# Mutations in a minibinder against dihydrofolate reductase

The target is dihydrofolate reductase from an uncultured bacterium.

Target sequence: MTMISLVAALSANRVIGKDNAMPWHIPEELQLFKSITMGKPIIMGRKTFDAIGRRLLPGRSTIVLTQDQNLHGAGFEIAHSVEEALRLAGDVPEVMVVGGAGIYAQFLPLAHRMYLSFIPQQYDGDAFFPEFAAEEWRKVSEQEHGKFTAVVLEHIQ

Starting binder sequence: DELDEDAIKEFARELFRAMPSKDDQGDFSAFKAVIRKHAPLFKGMDVDEAADMIVRQAKLVLKDFDPSNGDATEDQLDNFERRLLTILSFAAN

In silico complex, binder last:
Amino acid sequence: MTMISLVAALSANRVIGKDNAMPWHIPEELQLFKSITMGKPIIMGRKTFDAIGRRLLPGRSTIVLTQDQNLHGAGFEIAHSVEEALRLAGDVPEVMVVGGAGIYAQFLPLAHRMYLSFIPQQYDGDAFFPEFAAEEWRKVSEQEHGKFTAVVLEHIQ
Amino acid sequence: DELDEDAIKEFARELFRAMPSKDDQGDFSAFKAVIRKHAPLFKGMDVDEAADMIVRQAKLVLKDFDPSNGDATEDQLDNFERRLLTILSFAAN
């Protein structure tokens, strides 16, 4: 059974983006993102894929979940449903869902784990991490990194 | 190495100035030359790949900007700087 994990960095006011870009520049947080995701399939939305310049992240296969029937290209997979995205990820121990807001919302009801970096400042933004019921999640680790706090939550089943 | 935000802001200013005007018929040659000039910002990413990524962003976000009509506003610069930082930060990862 494949573990479905969300990976996100969010501000104190739950912002994850503004105008299809990260509002902050915290290199250590991106190094943690790389460490968490390395060797695992990544599921992202079309807007997130475009925002990173359609870069194929080394060592991590890319599945783009989109309703755009005209998207094409080499080096990544295209899914038109959550079920298709999970099928394309294959029989793997863990699949990493990395945004944006609509993609997080679609996978949150299925998620087993969340890797959340909490940035203590507020940011102006137009994309937000979805609300979730905190009582359904157990904190299994917490690490302070100065500019953010890295938290791992697991779903209580 | 952290990205130098002042260097990224200056890169963005140069890119706005090198945007095709309406008389240039969408010729991005000068824009791409600016990208190549700033190649050290790309941290081992192929420069042609970086140029394609940044041109794609410019065509989406700056499609109505014409440098013959004046300089970019501070809001336009700030937005494009953040997009450049996003691209370059993931290029390092």

All structures and mutational effects described here are computational predictions, not measurements.

## L85A+I87H

In the binder's fourth helix, Leu85 packs against target His25, and Ile87 grazes target Ala51, Ile52 and Gly53. Predicted affinity after L85A+I87H is greatly reduced. No reliable binding arrangement emerges; lost leucine packing or a poorly accommodated histidine could be responsible.

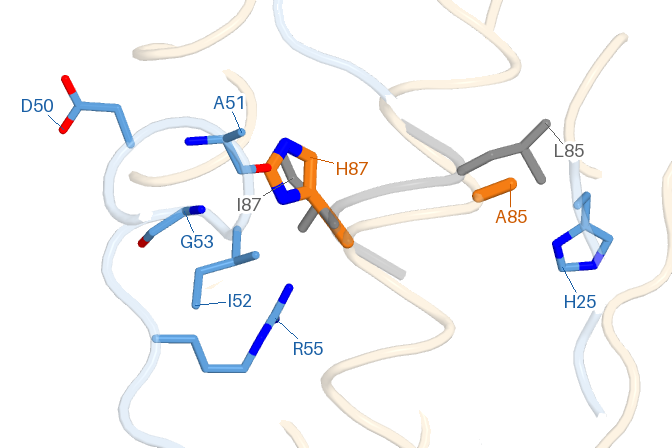
L85A+I87H near target His25 and Ile52, with old side chains gray, new ones orange and target residues blue. In every panel, a dashed line is a polar contact in that particular model; some don't hold up in repeat predictions, and the text doesn't count them.

## T86D+A91F+N93L

Binder Thr86, Ala91 and terminal Asn93 hydrogen-bond with target Met22, Arg55 and Arg60, respectively; Asn93 also lies against target Leu30 and Lys34. In a word, the predicted outcome is worse, and markedly so. The complex is too uncertain to single out any mutation.

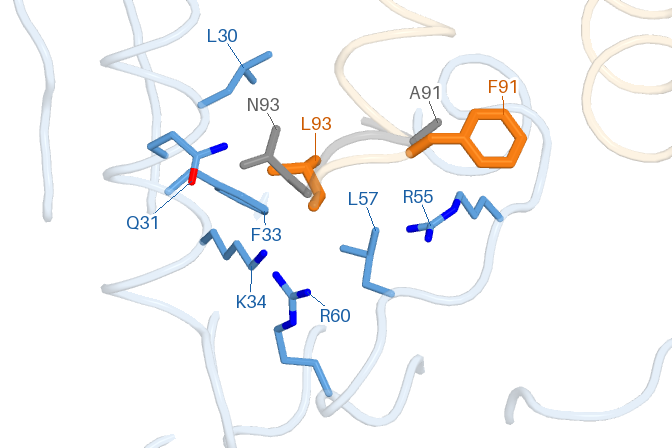
A91F and N93L near target Leu30, Arg55 and Arg60.

## M53F+R83Q+S89N

Met53, in the binder's third helix, rests on target Gly53. Binder Arg83 hydrogen-bonds to the target's Asp19 backbone, and Ser89 to target His25. All told, this candidate is predicted to bind far more weakly. Its placement is unresolved, leaving the cause open.

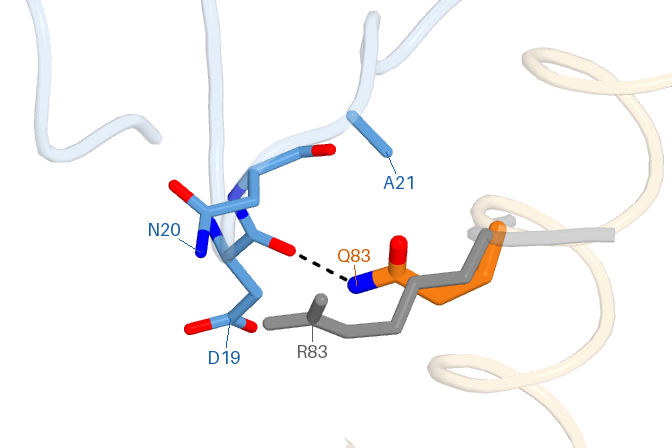
R83Q near target Asp19, Asn20 and Ala21.

## M53I+R83K+F90I

Binder Met53 and Arg83 change alongside Phe90, whose ring sits among target Met22, Leu30, Phe33 and Ile52. The mutations are expected to leave the binder much less able to bind. No dependable complex results. Isoleucine may underfill this hydrophobic pocket, although its effect is not isolated.

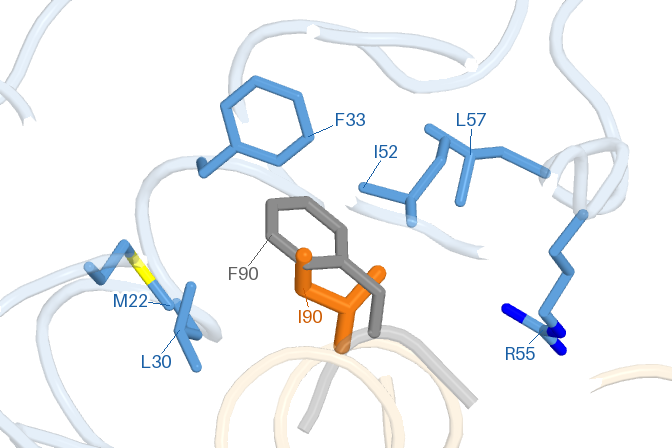
F90I among target Met22, Leu30, Phe33 and Ile52.

## R83N+I87T

Binder Arg83 bonds to the target's Asp19 backbone, while Ile87 lightly touches target Ala51 through Gly53. Predicted affinity is essentially unchanged. Asn83 only brushes the Asp19 loop, but Thr87 hydrogen-bonds to the target's Ala51 backbone. Bonds to target Asp50 and Arg55 also disappear, so gains and losses may cancel. The starting sequence remains the working design.

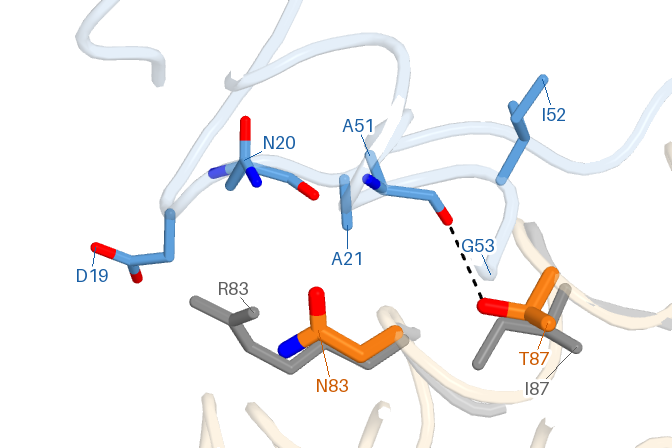
R83N+I87T near target Asp19 and Ala51.

## M53I+T86I+F90I

Binder Met53 contacts target Gly53, Thr86 bonds to the target's Met22 backbone, and Phe90 occupies the hydrophobic pocket. The prediction, in short, is much worse. No credible arrangement appears, plausibly because both a hydroxyl and an aromatic ring are removed.

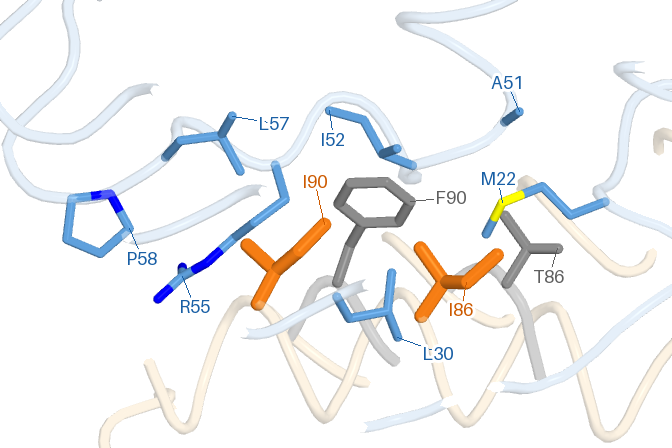
T86I and F90I near target Met22, Leu30 and Ile52.

## N79K+R83Q

On the binder's fourth helix, Asn79 barely reaches target Asp19, whose backbone bonds with Arg83. Overall, this candidate is predicted to bind more strongly, and it becomes the working design. Lys79 packs against Asp19, Gln83 preserves the backbone bond, and Thr86 gains packing on target Ala21, although binder Gln57 loses its bond to target Asp50. Lysine may suit the acidic neighbor, while glutamine shows that the Asp19 bond needs no charge.

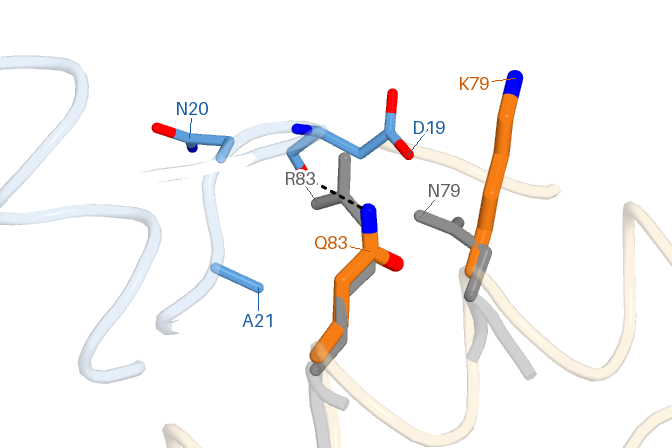
N79K+R83Q near target Asp19, Asn20 and Ala21.

## R82D+T86M

Binder Arg82 forms a salt bridge with target Asp19, near target Lys18 and Pro23. Thr86 packs on target Ala21 and Met22, retaining its hydrogen bond. This candidate is expected to be far less able to bind. It has no reliable placement; aspartate could repel Asp19, and methionine lacks threonine's hydroxyl.

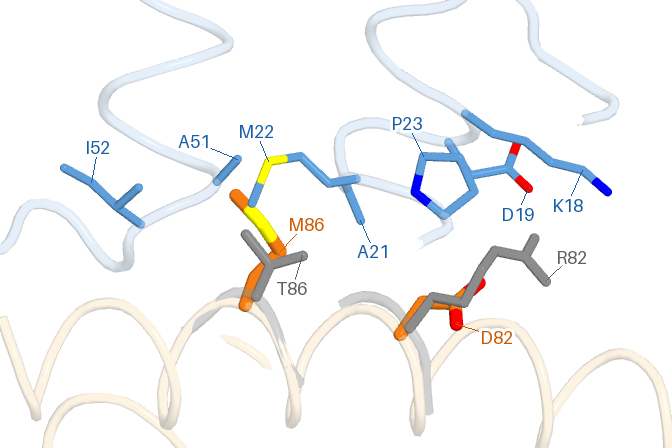
R82D+T86M near target Asp19, Met22 and Pro23.

## T86W+F90M+A91Y

Binder Thr86 holds target Met22, Phe90 fills the adjoining pocket, and Ala91 makes a backbone bond with target Arg55. Computed affinity is sharply reduced. The complex is unresolved, perhaps because large rings crowd two small sites while the pocket loses its own ring.

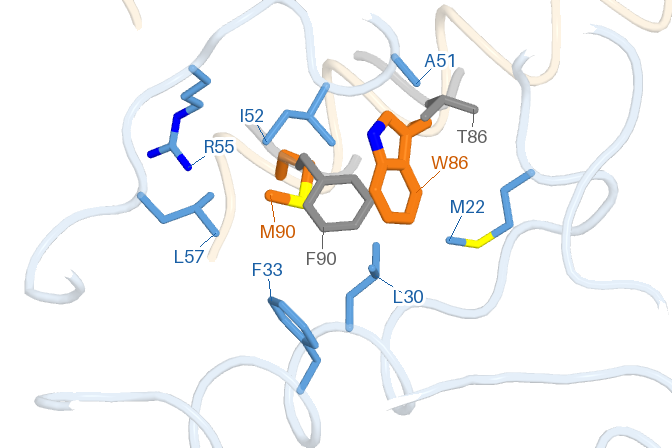
T86W and F90M near target Met22, Phe33 and Ile52.

## L60F+S89G+F90Y

Binder Leu60 packs on target Asp50, Ser89 bonds to target His25, and Phe90 occupies the pocket. In a word, the prediction is worse. Tyr90 keeps all four pocket contacts but loses the backbone bond to target Arg55. Phe60 makes no stable contact, and Gly89 gives up His25. An aromatic ring apparently preserves pocket packing, while the losses around it may explain the decline.

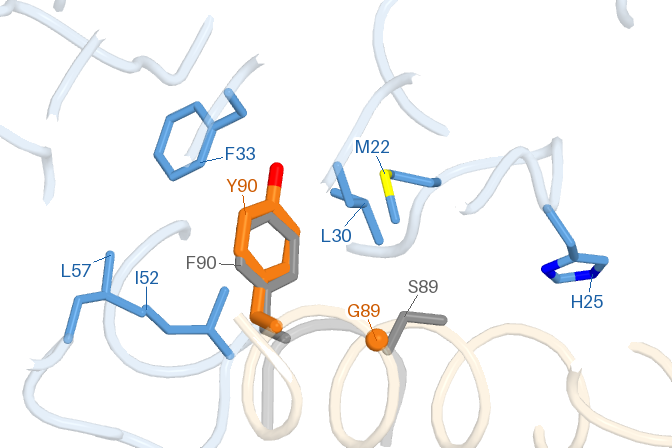
S89G and F90Y near target His25, Leu30 and Phe33.

## M53G+Q57N+A92D

Binder Met53 rests on target Gly53, Gln57 grazes target Asp50, and Ala92, in the tail, has no lasting contact. Taken together, the mutations are predicted to strengthen binding and enter the working design. Binder Gly53 hardly touches the target and Asn57 makes no stable contact, but Asp92 gains a backbone bond with target Lys34. Binder Met45 and Ile87 now pack on target Arg55 and Ile52, respectively. Removing methionine's bulk may allow closer seating, though no mutation is tested alone.

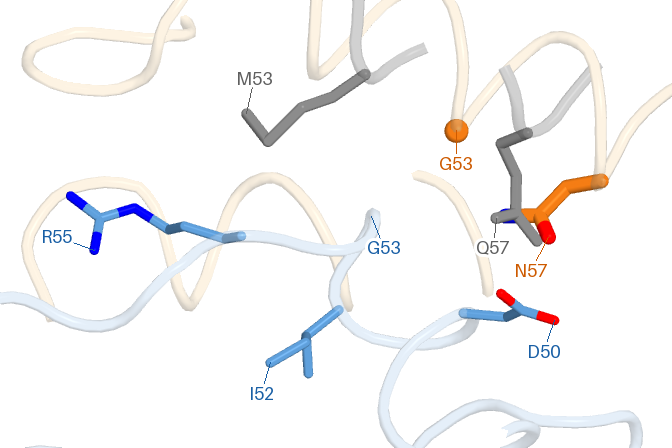
M53G and Q57N near target Asp50 and Gly53.

## N57M+F90A

Binder Asn57 has no persistent partner, whereas Phe90 contacts four hydrophobic target residues. The pair is expected to leave the binder much less able to bind. No trustworthy complex emerges. Emptying the pocket is the likelier cause, since alanine cannot replace the ring's surface.

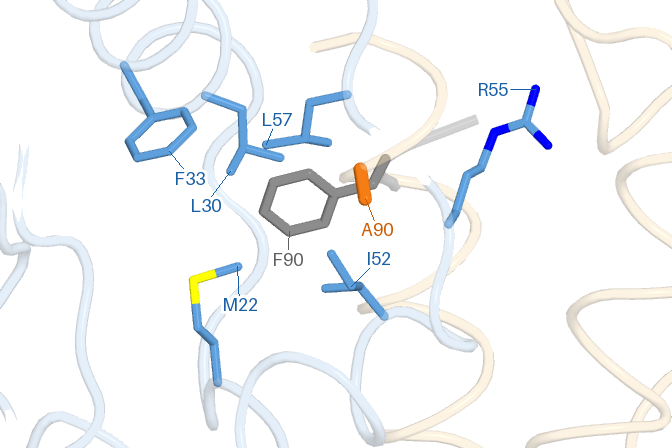
F90A among target Met22, Leu30, Phe33 and Ile52.

## R82D+A91W+N93M

Binder Arg82 pairs with target Asp19, and Ala91 bonds with target Arg55. Asn93 hydrogen-bonds with target Leu30 and Arg60 and packs on Lys34. Predicted affinity is greatly reduced. Asp82 trades the salt bridge for a bond to target His25, Trp91 packs on target Gly53 and Arg55, and Met93 packs on target Leu30, Phe33 and Lys34. However, binder Met45, Thr86 and Ile87 each lose packing, suggesting that the new contacts come at the expense of the overall fit.

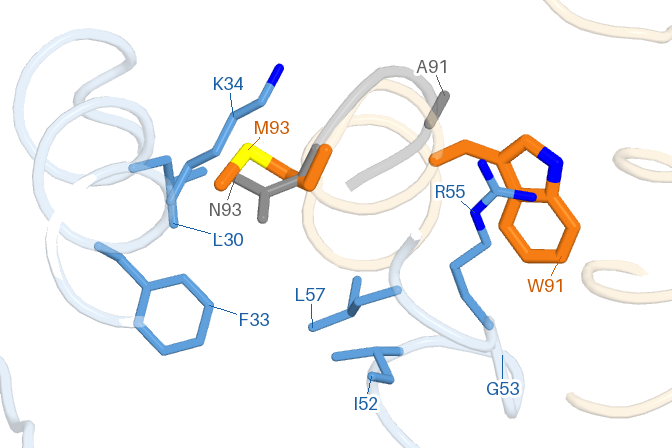
A91W and N93M near target Phe33, Lys34 and Arg55.

## E49A+R56S+A72P

On the binder's third helix, Glu49 grazes target Gly53, and Arg56 lies against like-charged target Arg54. Ala72 sits in a loop without stable target contact. The prediction, in a word, is better, and this becomes the working design. Ser56 hydrogen-bonds to target Asp50, and binder Asn57 now bonds to target Asn20 and the Asp50 backbone. Ala49 touches only lightly, and Pro72 has no stable contact. Relieved charge repulsion and new polar bonds plausibly explain the gain.

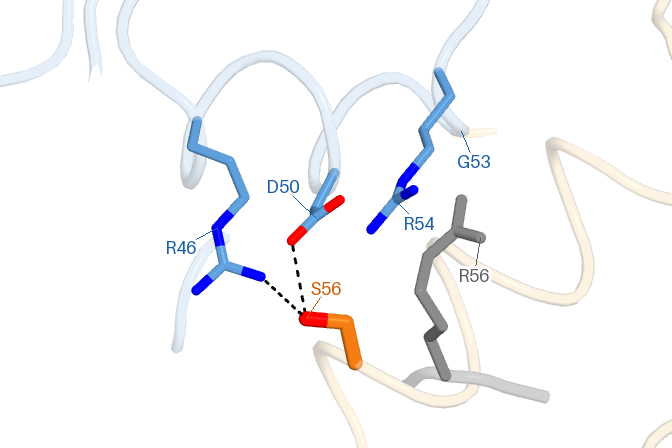
R56S near target Asp50 and Arg54.

## V61R+A91F

Binder Val61 packs on target Asp19, and Ala91 bonds through its backbone with target Arg55. All told, this candidate is predicted to bind much more weakly. Arg61 contacts target Asn20 instead, and Phe91 packs on Arg55 without the bond. Binder Met45 loses its packing and Ser56 its bond to target Asp50, so the larger side chains may displace the binder.

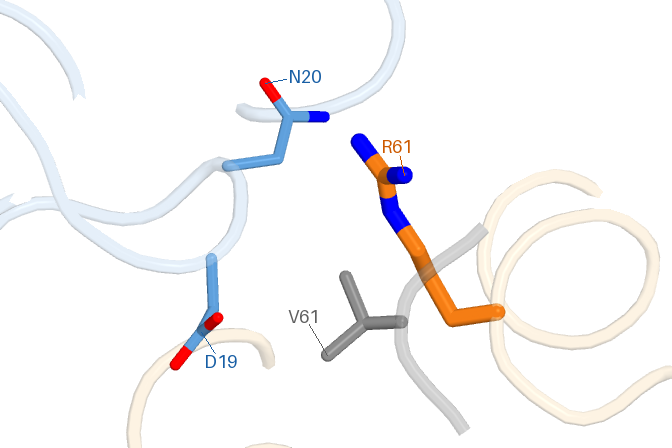
V61R near target Asp19 and Asn20.

## D1P+N93V

At the binder's ends, Asp1 has no stable contact, while Asn93 engages target Leu30, Lys34 and Arg60. This candidate is expected to bind about as well, and the working design stays. Pro1 remains unengaged. Val93 keeps the backbone bond with Arg60 and packs on target Leu30 and Phe33, perhaps offsetting lost polar bonds and some lost packing by binder Met45 and Phe90.

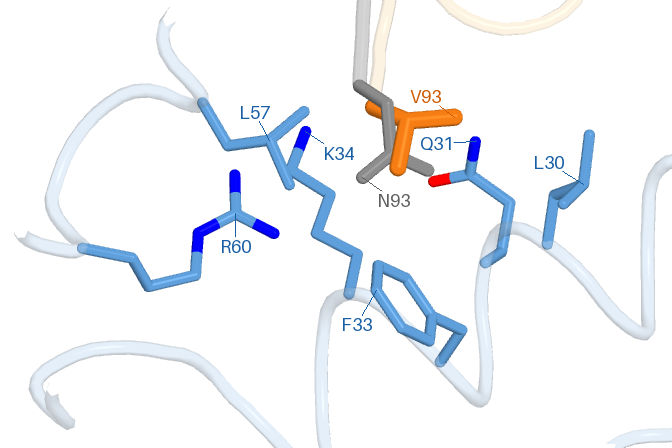
N93V near target Leu30, Phe33 and Arg60.

## Final design and target preferences

The best design combines N79K+R83Q, M53G+Q57N+A92D and E49A+R56S+A72P. It has a confidently modelled interface and is predicted to bind far better than the start.

Final binder sequence: DELDEDAIKEFARELFRAMPSKDDQGDFSAFKAVIRKHAPLFKGMDVDAAADGIVSNAKLVLKDFDPSNGDPTEDQLDKFERQLLTILSFADN

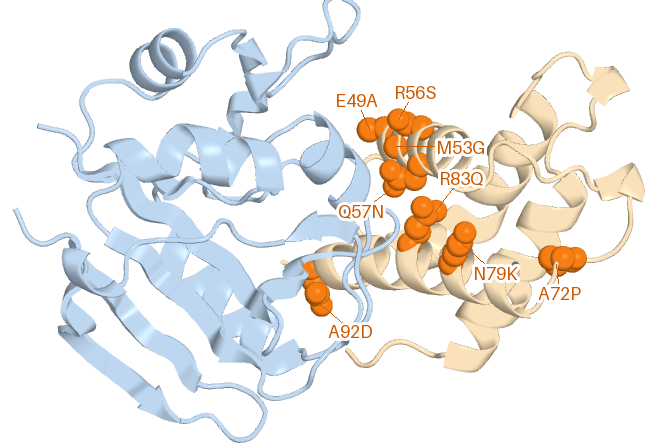
The final complex, with the target pale blue, the binder pale orange and mutated side chains as orange spheres.

The predictions favor an interface centered on the binder's fourth helix: Phe90 in the pocket of target Met22, Leu30, Phe33 and Ile52, a small hydroxyl-bearing Thr86 bonding to the target's Met22 backbone, and Leu85 against target His25. Along the target's Asp19 to Pro23 loop, they favor positive Lys79 and Arg82 with a hydrogen-bond donor such as Gln83.

On the third helix, they favor little bulk at binder position 53 and short polar residues at 56 and 57, facing target Asp50. The tail contributes backbone bonds with target Arg55, Lys34 and Arg60, and binder position 93 accepts asparagine or valine.

Changes to avoid are nonaromatic residues at binder position 90, replacement of Thr86, aromatic bulk at 91 and aspartate at 82. Each appears only alongside other mutations, but every candidate carrying one is predicted to bind far more weakly.